An isoleucine sits on a helix of the target, a helix-turn-helix domain protein from Treponema, offering a hydrophobic foothold with glutamates to one side and asparagines to the other. The binder designed for this site is a helical minibinder of 88 residues.

Target sequence: MAEVKENLFAGRVKKLMKENRFSQKELCEICGITEASFSRYMTQGSLPRTNVLANLANALHTTSDYLMGLETHYSYDQLEILLASSKDNLSLNQKKKLVDILMDEYKTAQSQ

Starting binder: SEEEIERRKRRLRRLHRVYENELFRAQAIAENDPNISEEQRQLLEEASAVFKPLEPLLKNPTPENLEKAEELAEEFRDLMKEFNALGQ

Modelled complex:
């Protein structure tokens, strides 16, 4: 079993819950875990088992590596490949949201 | 109530991503692990059979199909919990 600092895991889950507008109850229901188990993961030093961790990551639109503090730094080429392989699964509205995110970052970078 | 119906629909739509990926991971395990048991294969086949009619209900839940979708979702979760427990 892998050891990860509990503050990092809990902090990342808490932030992603806010961003995705999950209550604790709703997230636990989606991931098939009890609120007692979730509270333990958030307060104690042990990570959920791999399948639970993957379910949390998928529900929160992130990766298991990110939740474990082992985040991967994506290069432009890796992101381009992921987008190309996923394009048929994205609605037009989802594509527009991604463009908006990138445009906002571009404008912020130009503000200096 | 209309509020409860919309909450149940939202939950079902959120389940779609999680369940689809959980099934995909289990199928990958079955394809790549020479030691997978016959019980795990059977559970996976059953879970796949449940997911087939479940998936469209998760993508587009309606008030008329909420109860069926929730029933199938519970069945899928139970099968996958057993599959995962046997893989430990």
């Amino acid at each position: 079993m892998a050891e990860v600092k509990e503050n990092l895991f809990a902090g990342r889950v808490k932030k992603l819950m806010k961003e995705n507008r999950f209550s604790q109850k709703e997230l636990c229901e989606i991931c098939g875990i009890t609120e007692a188990s979730f509270s333990r993961y958030m307060t104690q030093g042990s990570l959920p088992r791999t399948n639970v961790l993957a379910n949390l990551a998928n529900a929160l639109h992130t990766t298991s590596d990110y939740l474990m503090g082992l985040e991967t730094h994506y290069s432009y080429d890796q992101l381009e490949i992921l987008l190309a392989s996923s394009k048929d699964n994205l609605s037009l509205n989802q594509k527009k949201k991604l463009v908006d995110i990138l445009m906002d970052e571009y404008k912020t970078a130009q503000s200096q | 109530s209309e509020e409860e119906i919309e909450r149940r629909k939202r939950r079902l739509r959120r389940l779609h991503r999680v369940y689809e990926n959980e099934l995909f991971r289990a199928q990958a395990i079955a394809e790549n692990d020479p030691n997978i048991s016959e019980e795990q294969r059977q559970l996976l086949e059953e879970a796949s059979a449940v997911f087939k009619p479940l998936e469209p209900l998760l993508k587009n839940p309606t008030p008329e199909n909420l109860e069926k979708a929730e029933e199938l979702a519970e069945e899928f979760r139970d099968l996958m919990k057993e599959f995962n427990a046997l893989g430990q």

All structures here are computed, and each change in binding reflects how a structure prediction model scores the variant's interface, not a measurement.

The isoleucine is the target's I30. The binder lays helix 1 across it, while helix 3 adds contacts alongside. Each candidate carries mutations made on the template, meaning the best binder so far.

## Candidate 1: R14D, N21Q, Q42A

The binder's R14 forms a salt bridge with target E26, hydrogen-bonds to the N20 backbone and rests against F22 and I30. N21 touches target N58, and Q42, in helix 2, has no stable partner on the target. With all three mutated, predicted affinity falls sharply. The model cannot place the binder reliably, and the combination hides which mutation is responsible.

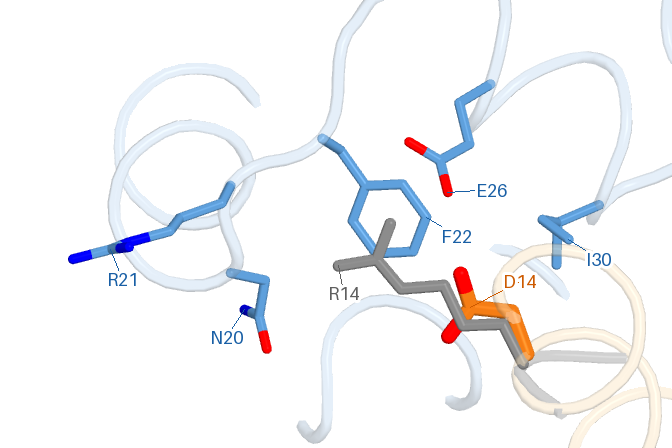
R14D overlaid on the template's pose, with the old side chain gray, the new one orange, and target N20, F22, E26 and I30 blue. Here and below, any dashes link polar atoms that lie close in one sampled model; a bond that most other predictions lack is treated as absent in the text.

## Candidate 2: R11K, R17S, E22Q

Along helix 1, R11 pairs with target E29, R17 reaches target H61 and the N58 backbone, and E22 hydrogen-bonds to target N55. The candidate is far inferior by the score, with no dependable pose. Serine is probably too short to replace arginine's contacts, though the milder mutations may also contribute.

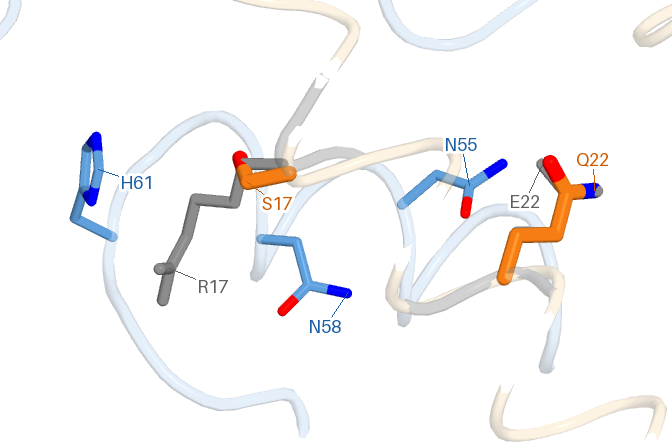
R17S and E22Q on the template's pose, near target N55, N58 and H61.

## Candidate 3: R14D

R14D alone replaces the arginine that contacts target N20, F22, E26 and I30. The predicted effect is strongly negative, and the binder's position becomes uncertain. In this template, a short acid probably sacrifices both the packing and a positive charge that offsets target E26.

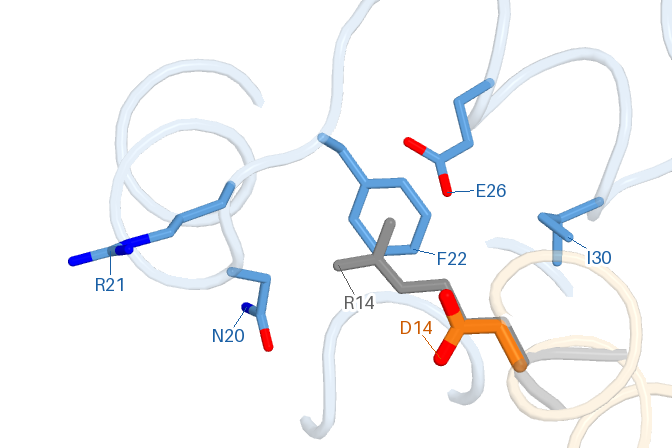
R14D on the template's pose, beside target N20, R21, F22, E26 and I30.

## Candidate 4: R14Y, E22T, R25T

Here R14, the partner of target E26, becomes aromatic. Threonines replace E22 and R25, which both hydrogen-bond to target N55, with R25 also touching A54. This set is expected to reduce affinity greatly. No convincing complex emerges, perhaps because polar contacts on both sides of the site change at once.

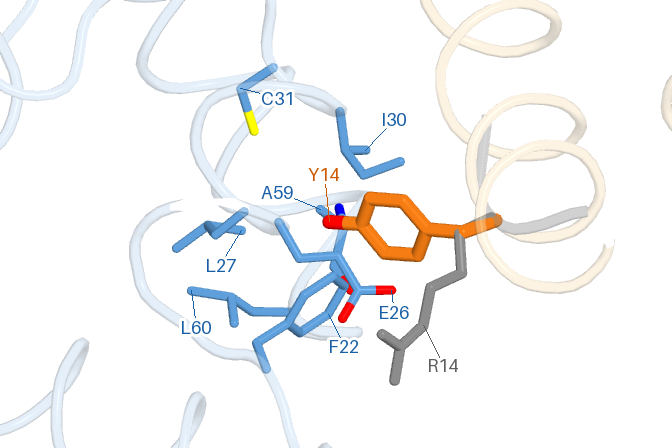
R14Y on the template's pose, among target residues including F22, E26 and I30.

## Candidate 5: R10Y

The binder's R10 also forms a salt bridge with target E26. With tyrosine in its place, predicted affinity drops steeply and the model settles on no clear pose. Tyrosine is neutral, so the result suggests that the template depends on positive charge near this glutamate.

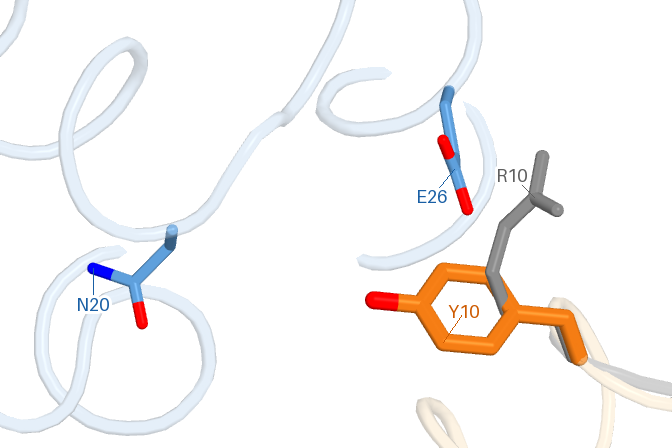
R10Y on the template's pose, with target N20 and E26.

## Candidate 6: E22Q, L54A, R77E

E22 bonds to target N55, while L54 in helix 2 makes no consistent target contact. From helix 3, R77 hydrogen-bonds to the backbone of target I30 and lies against G32. The score puts this candidate far below the template, and its placement is unreliable. Glutamate cannot donate a hydrogen bond to a backbone carbonyl, making R77E a plausible but unisolated cause.

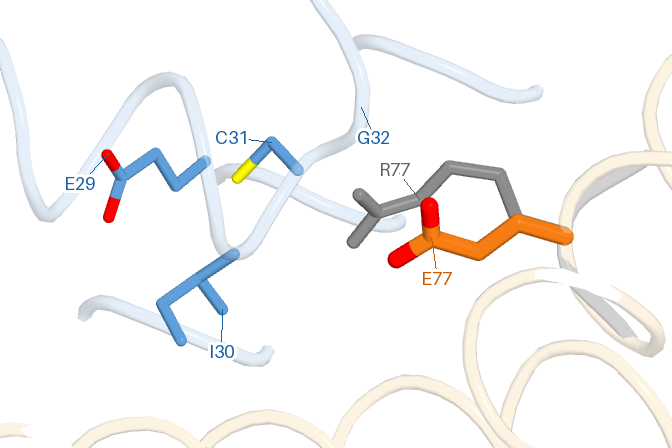
R77E on the template's pose, next to target E29, I30, C31 and G32.

## Candidate 7: N21Q

N21 lies against target N58, and glutamine keeps its amide while adding a methylene group. The predicted effect is large and negative, leaving no trustworthy pose. With the chemistry nearly unchanged, side-chain length is the likely difficulty.

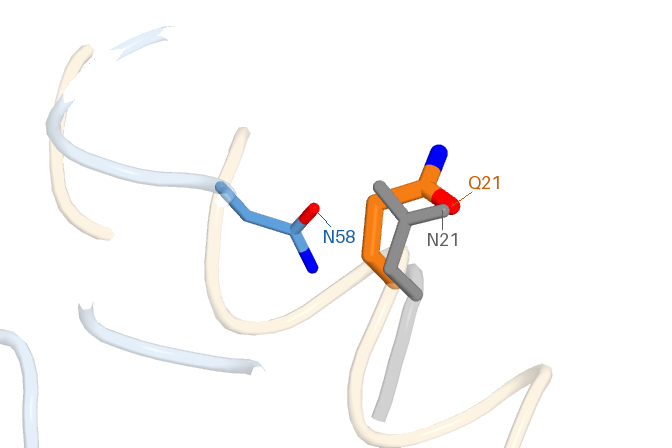
N21Q beside target N58.

## Candidate 8: H16F, V18R, R77M

H16 has no regular target contact, V18 nestles among target I30, N55, N58 and A59, and R77 bonds to the target's I30 backbone. Modelled affinity falls a long way, and no definite complex forms. Arginine may be too large for the valine's niche and methionine cannot supply the backbone bond, but their effects are not separated.

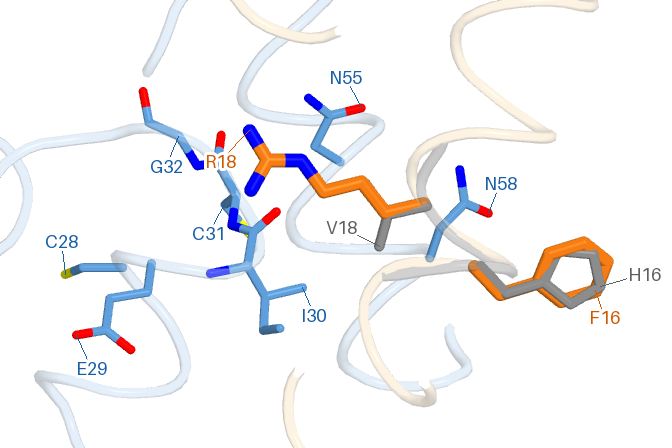
V18R and H16F on the template's pose, with target residues including E29, I30, N55 and N58.

## Candidate 9: R14D, L15K, N60H

R14D again removes the arginine paired with target E26. L15K changes a leucine resting on target I30, and N60H alters a loop residue without steady target contacts. Predicted affinity rises, and this candidate becomes the template, carrying all three mutations forward.

D14 touches target F22. K15 keeps the contact with target I30 and adds a salt bridge to E29, while H60 finds no lasting partner. Their neighbors adjust too: binder R7 now pairs with target E26, and binder R11 gives up its E29 bridge for target F22 and the R21 backbone.

Since R14D alone is strongly unfavorable in the model, its effect depends on its companions. L15K is the likelier compensation, because lysine offers a hydrocarbon stem for packing and a charged tip for the glutamate, possibly freeing R11 to move. No candidate separates it from N60H, however.

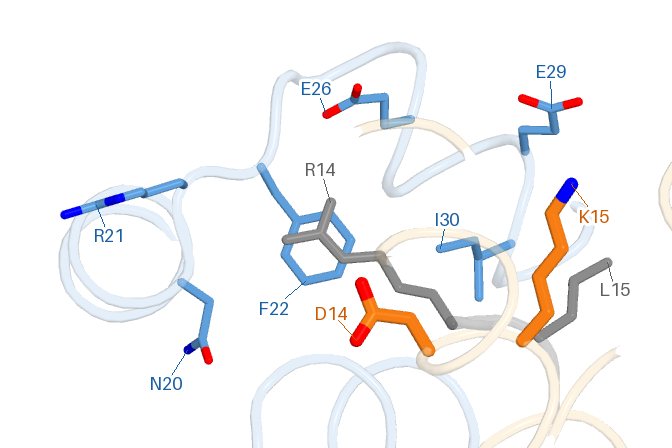
R14D and L15K with target N20, R21, F22, E26, E29 and I30.

## Candidate 10: Y19R, N21F, K81P

In the new template, Y19 grazes target E29 and I30, N21 meets target N58, and K81 rests on target G32. Mutating them together is expected to reduce affinity severely, and the pose is unresolved. Proline may disrupt helix 3, and phenylalanine may crowd position 21.

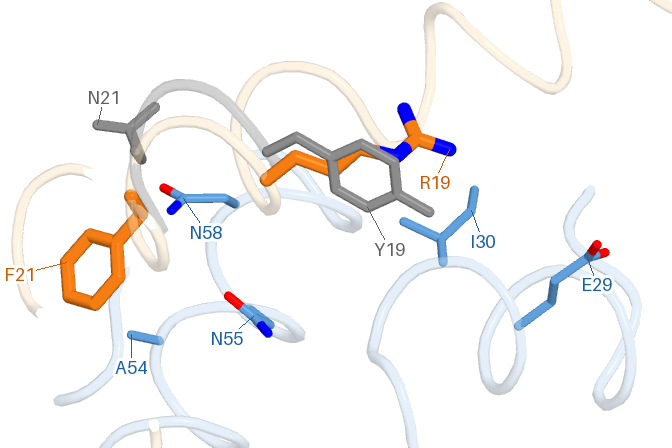
N21F and Y19R on the template's pose, near target E29, I30, A54, N55 and N58.

## Candidate 11: N21Q

N21, still against target N58, is now lengthened to glutamine in the updated template. The result is much inferior by the score. The binder shifts, with Q21 touching target L70 and E71 and hydrogen-bonding to Y74 and the E71 backbone, while binder R25 loses target A54. These new bonds belong to a poorer arrangement, which suggests that glutamine fits the original one badly.

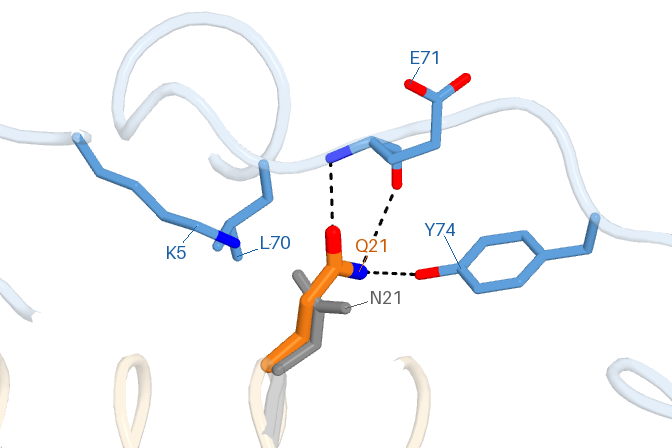
N21Q with the old binder laid onto the new pose, near target K5, L70, E71 and Y74.

## Candidate 12: R7H

R7, early in helix 1, forms a salt bridge with target E26. Histidine here is expected to enhance affinity, so R7H joins the template. H7 hydrogen-bonds to the same glutamate, and farther along, binder R17 gains packing against target N58. A compact polar side chain may let the helix seat better, although the contacts alone do not explain why it outdoes a salt bridge.

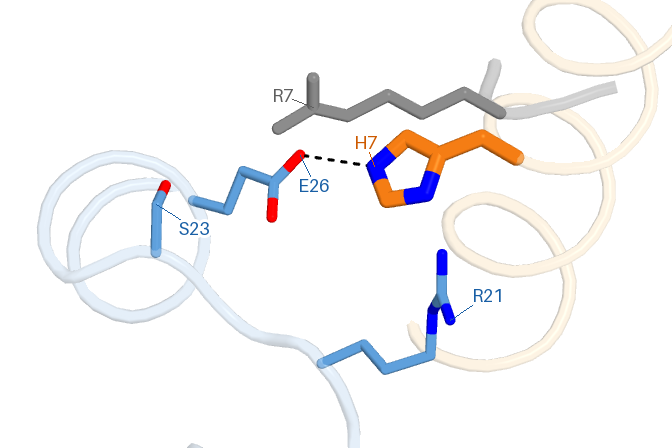
R7H with target R21, S23 and E26.

## Candidate 13: K15L, R25S, N84R

K15, which in this template simply rests on target I30, returns to leucine. R25 bonds to target N51 and N55 and touches A54, while N84 only brushes target N51. Predicted affinity falls heavily, with no reliable placement. Removing the lysine may undo the compensation for D14, but shortening R25 or enlarging N84 could also be responsible.

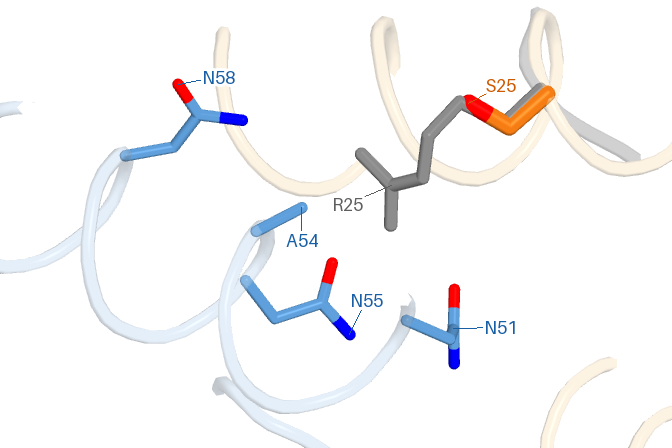
R25S on the template's pose, facing target N51, A54, N55 and N58.

## Candidate 14: V18I, R77E, N84M

V18 occupies the niche between target I30 and A59, R77 holds the target's I30 backbone, and N84 lies at the fringe by target N51. The computed effect is strongly negative, and the complex is poorly defined. Charge reversal at position 77 is again a suspect, so the result says little about isoleucine alone at position 18.

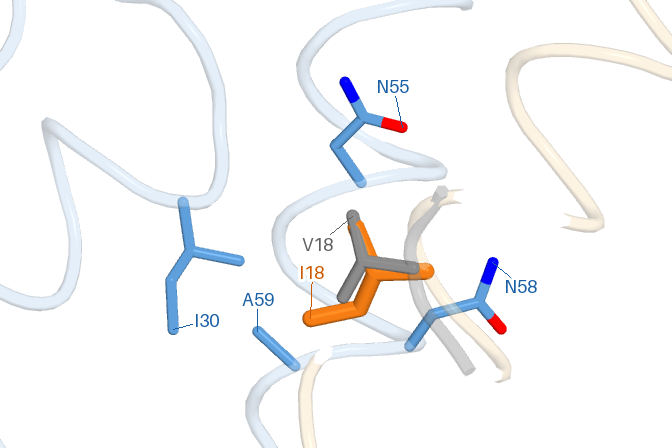
V18I on the template's pose, amid target I30, N55, N58 and A59.

## Candidate 15: H7Y

H7 hydrogen-bonds to target E26, and tyrosine offers a larger ring with a hydroxyl donor. This candidate is inferior by the score, though less drastically than the previous one. Y7 keeps the hydrogen bond and also packs against the glutamate, so lost contacts do not explain the decline. Histidine's size may simply suit the position better.

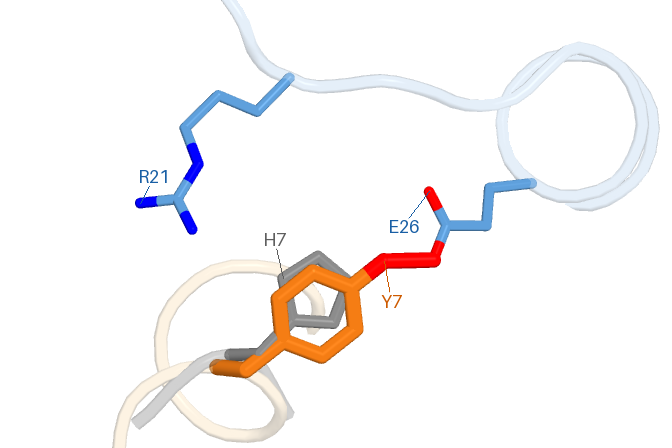
H7Y beside target R21 and E26.

## Candidate 16: Y19I

The binder's Y19 now leans on target I30. Replacing it with isoleucine makes predicted affinity plunge and leaves the pose in doubt. Hydrophobicity alone appears insufficient, perhaps because the shorter, branched side chain lacks the ring's reach.

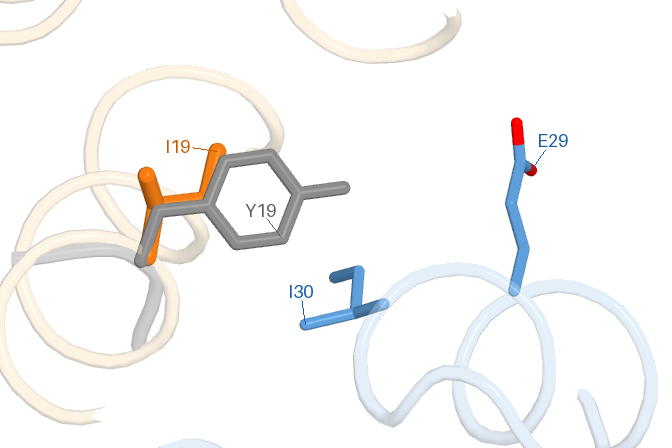
Y19I on the template's pose, near target E29 and I30.

## Candidate 17: D14I, V18S, R77L

D14 touches target F22, V18 sits among target I30, N55, N58 and A59, and R77 contacts target G32 and the I30 backbone. The three mutations have a large negative predicted effect, with no credible pose. Serine probably underfills the valine's niche and leucine's side chain cannot hydrogen-bond, but the loss cannot be assigned to any one mutation.

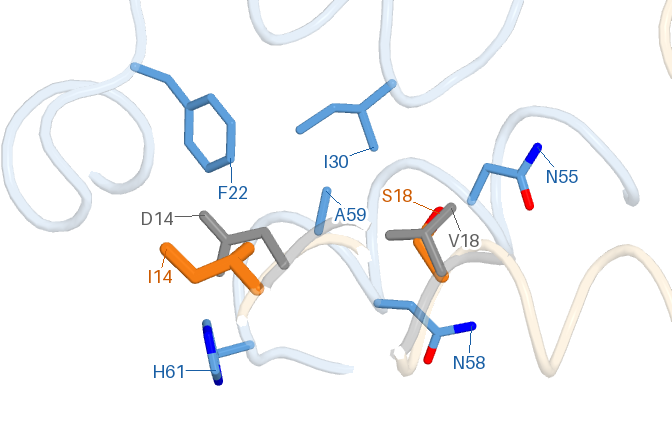
V18S and D14I on the template's pose, with target residues including F22, I30, N55, N58 and A59.

## What the predictions favor

The best design is candidate 12, which carries R7H, R14D, L15K and N60H. It is far superior to the starting binder by the score, and its interface is predicted with confidence.

Final binder: SEEEIEHRKRRLRDKHRVYENELFRAQAIAENDPNISEEQRQLLEEASAVFKPLEPLLKHPTPENLEKAEELAEEFRDLMKEFNALGQ

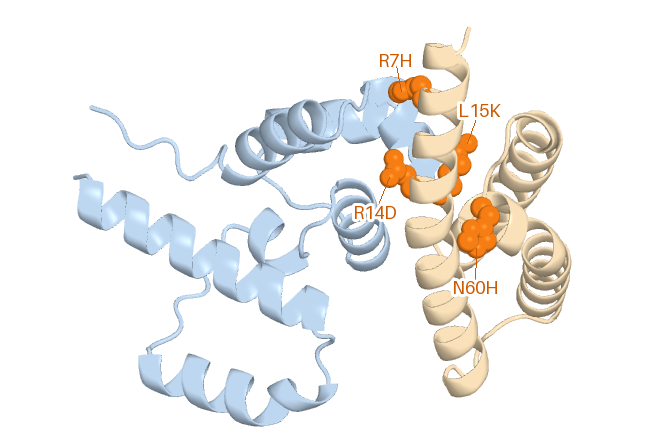
The whole final complex, with the target pale blue, the binder pale orange and side chains that differ from the start as orange spheres.

At the center, the predictions favor nonpolar packing around target I30, supplied by the binder's compact V18, the ring of Y19 and the stem of K15. Of these, only Y19 is tested by a single mutation.

Near target E26 and E29, they favor positive charges and hydrogen-bond donors, arranged as a group. Histidine is preferred to arginine or tyrosine at binder position 7, and in the final design R11 pairs with target E26, packs against F22 and bonds to the N20 and R21 backbones. Aspartate at binder position 14 scores well only alongside K15 and H60. Binder R10 matters in the starting design but ends up near the like-charged target R21, so its final value is uncertain.

Across target N51, N55, N58 and H61, the favored binder keeps the polar R17, E22 and R25, with a short asparagine at position 21. From helix 3, R77 bonds to the target's I30 backbone and joins K81 against target G32. Apart from N21, support for these residues comes from modelled contacts and combined mutations.

The predictions argue most directly against lengthening N21, exchanging the Y19 ring for isoleucine, and stripping positive charge from binder positions 10 or 14 without compensation. More tentatively, they discourage changing V18 or removing the long hydrogen-bond donors at positions 17, 25 and 77.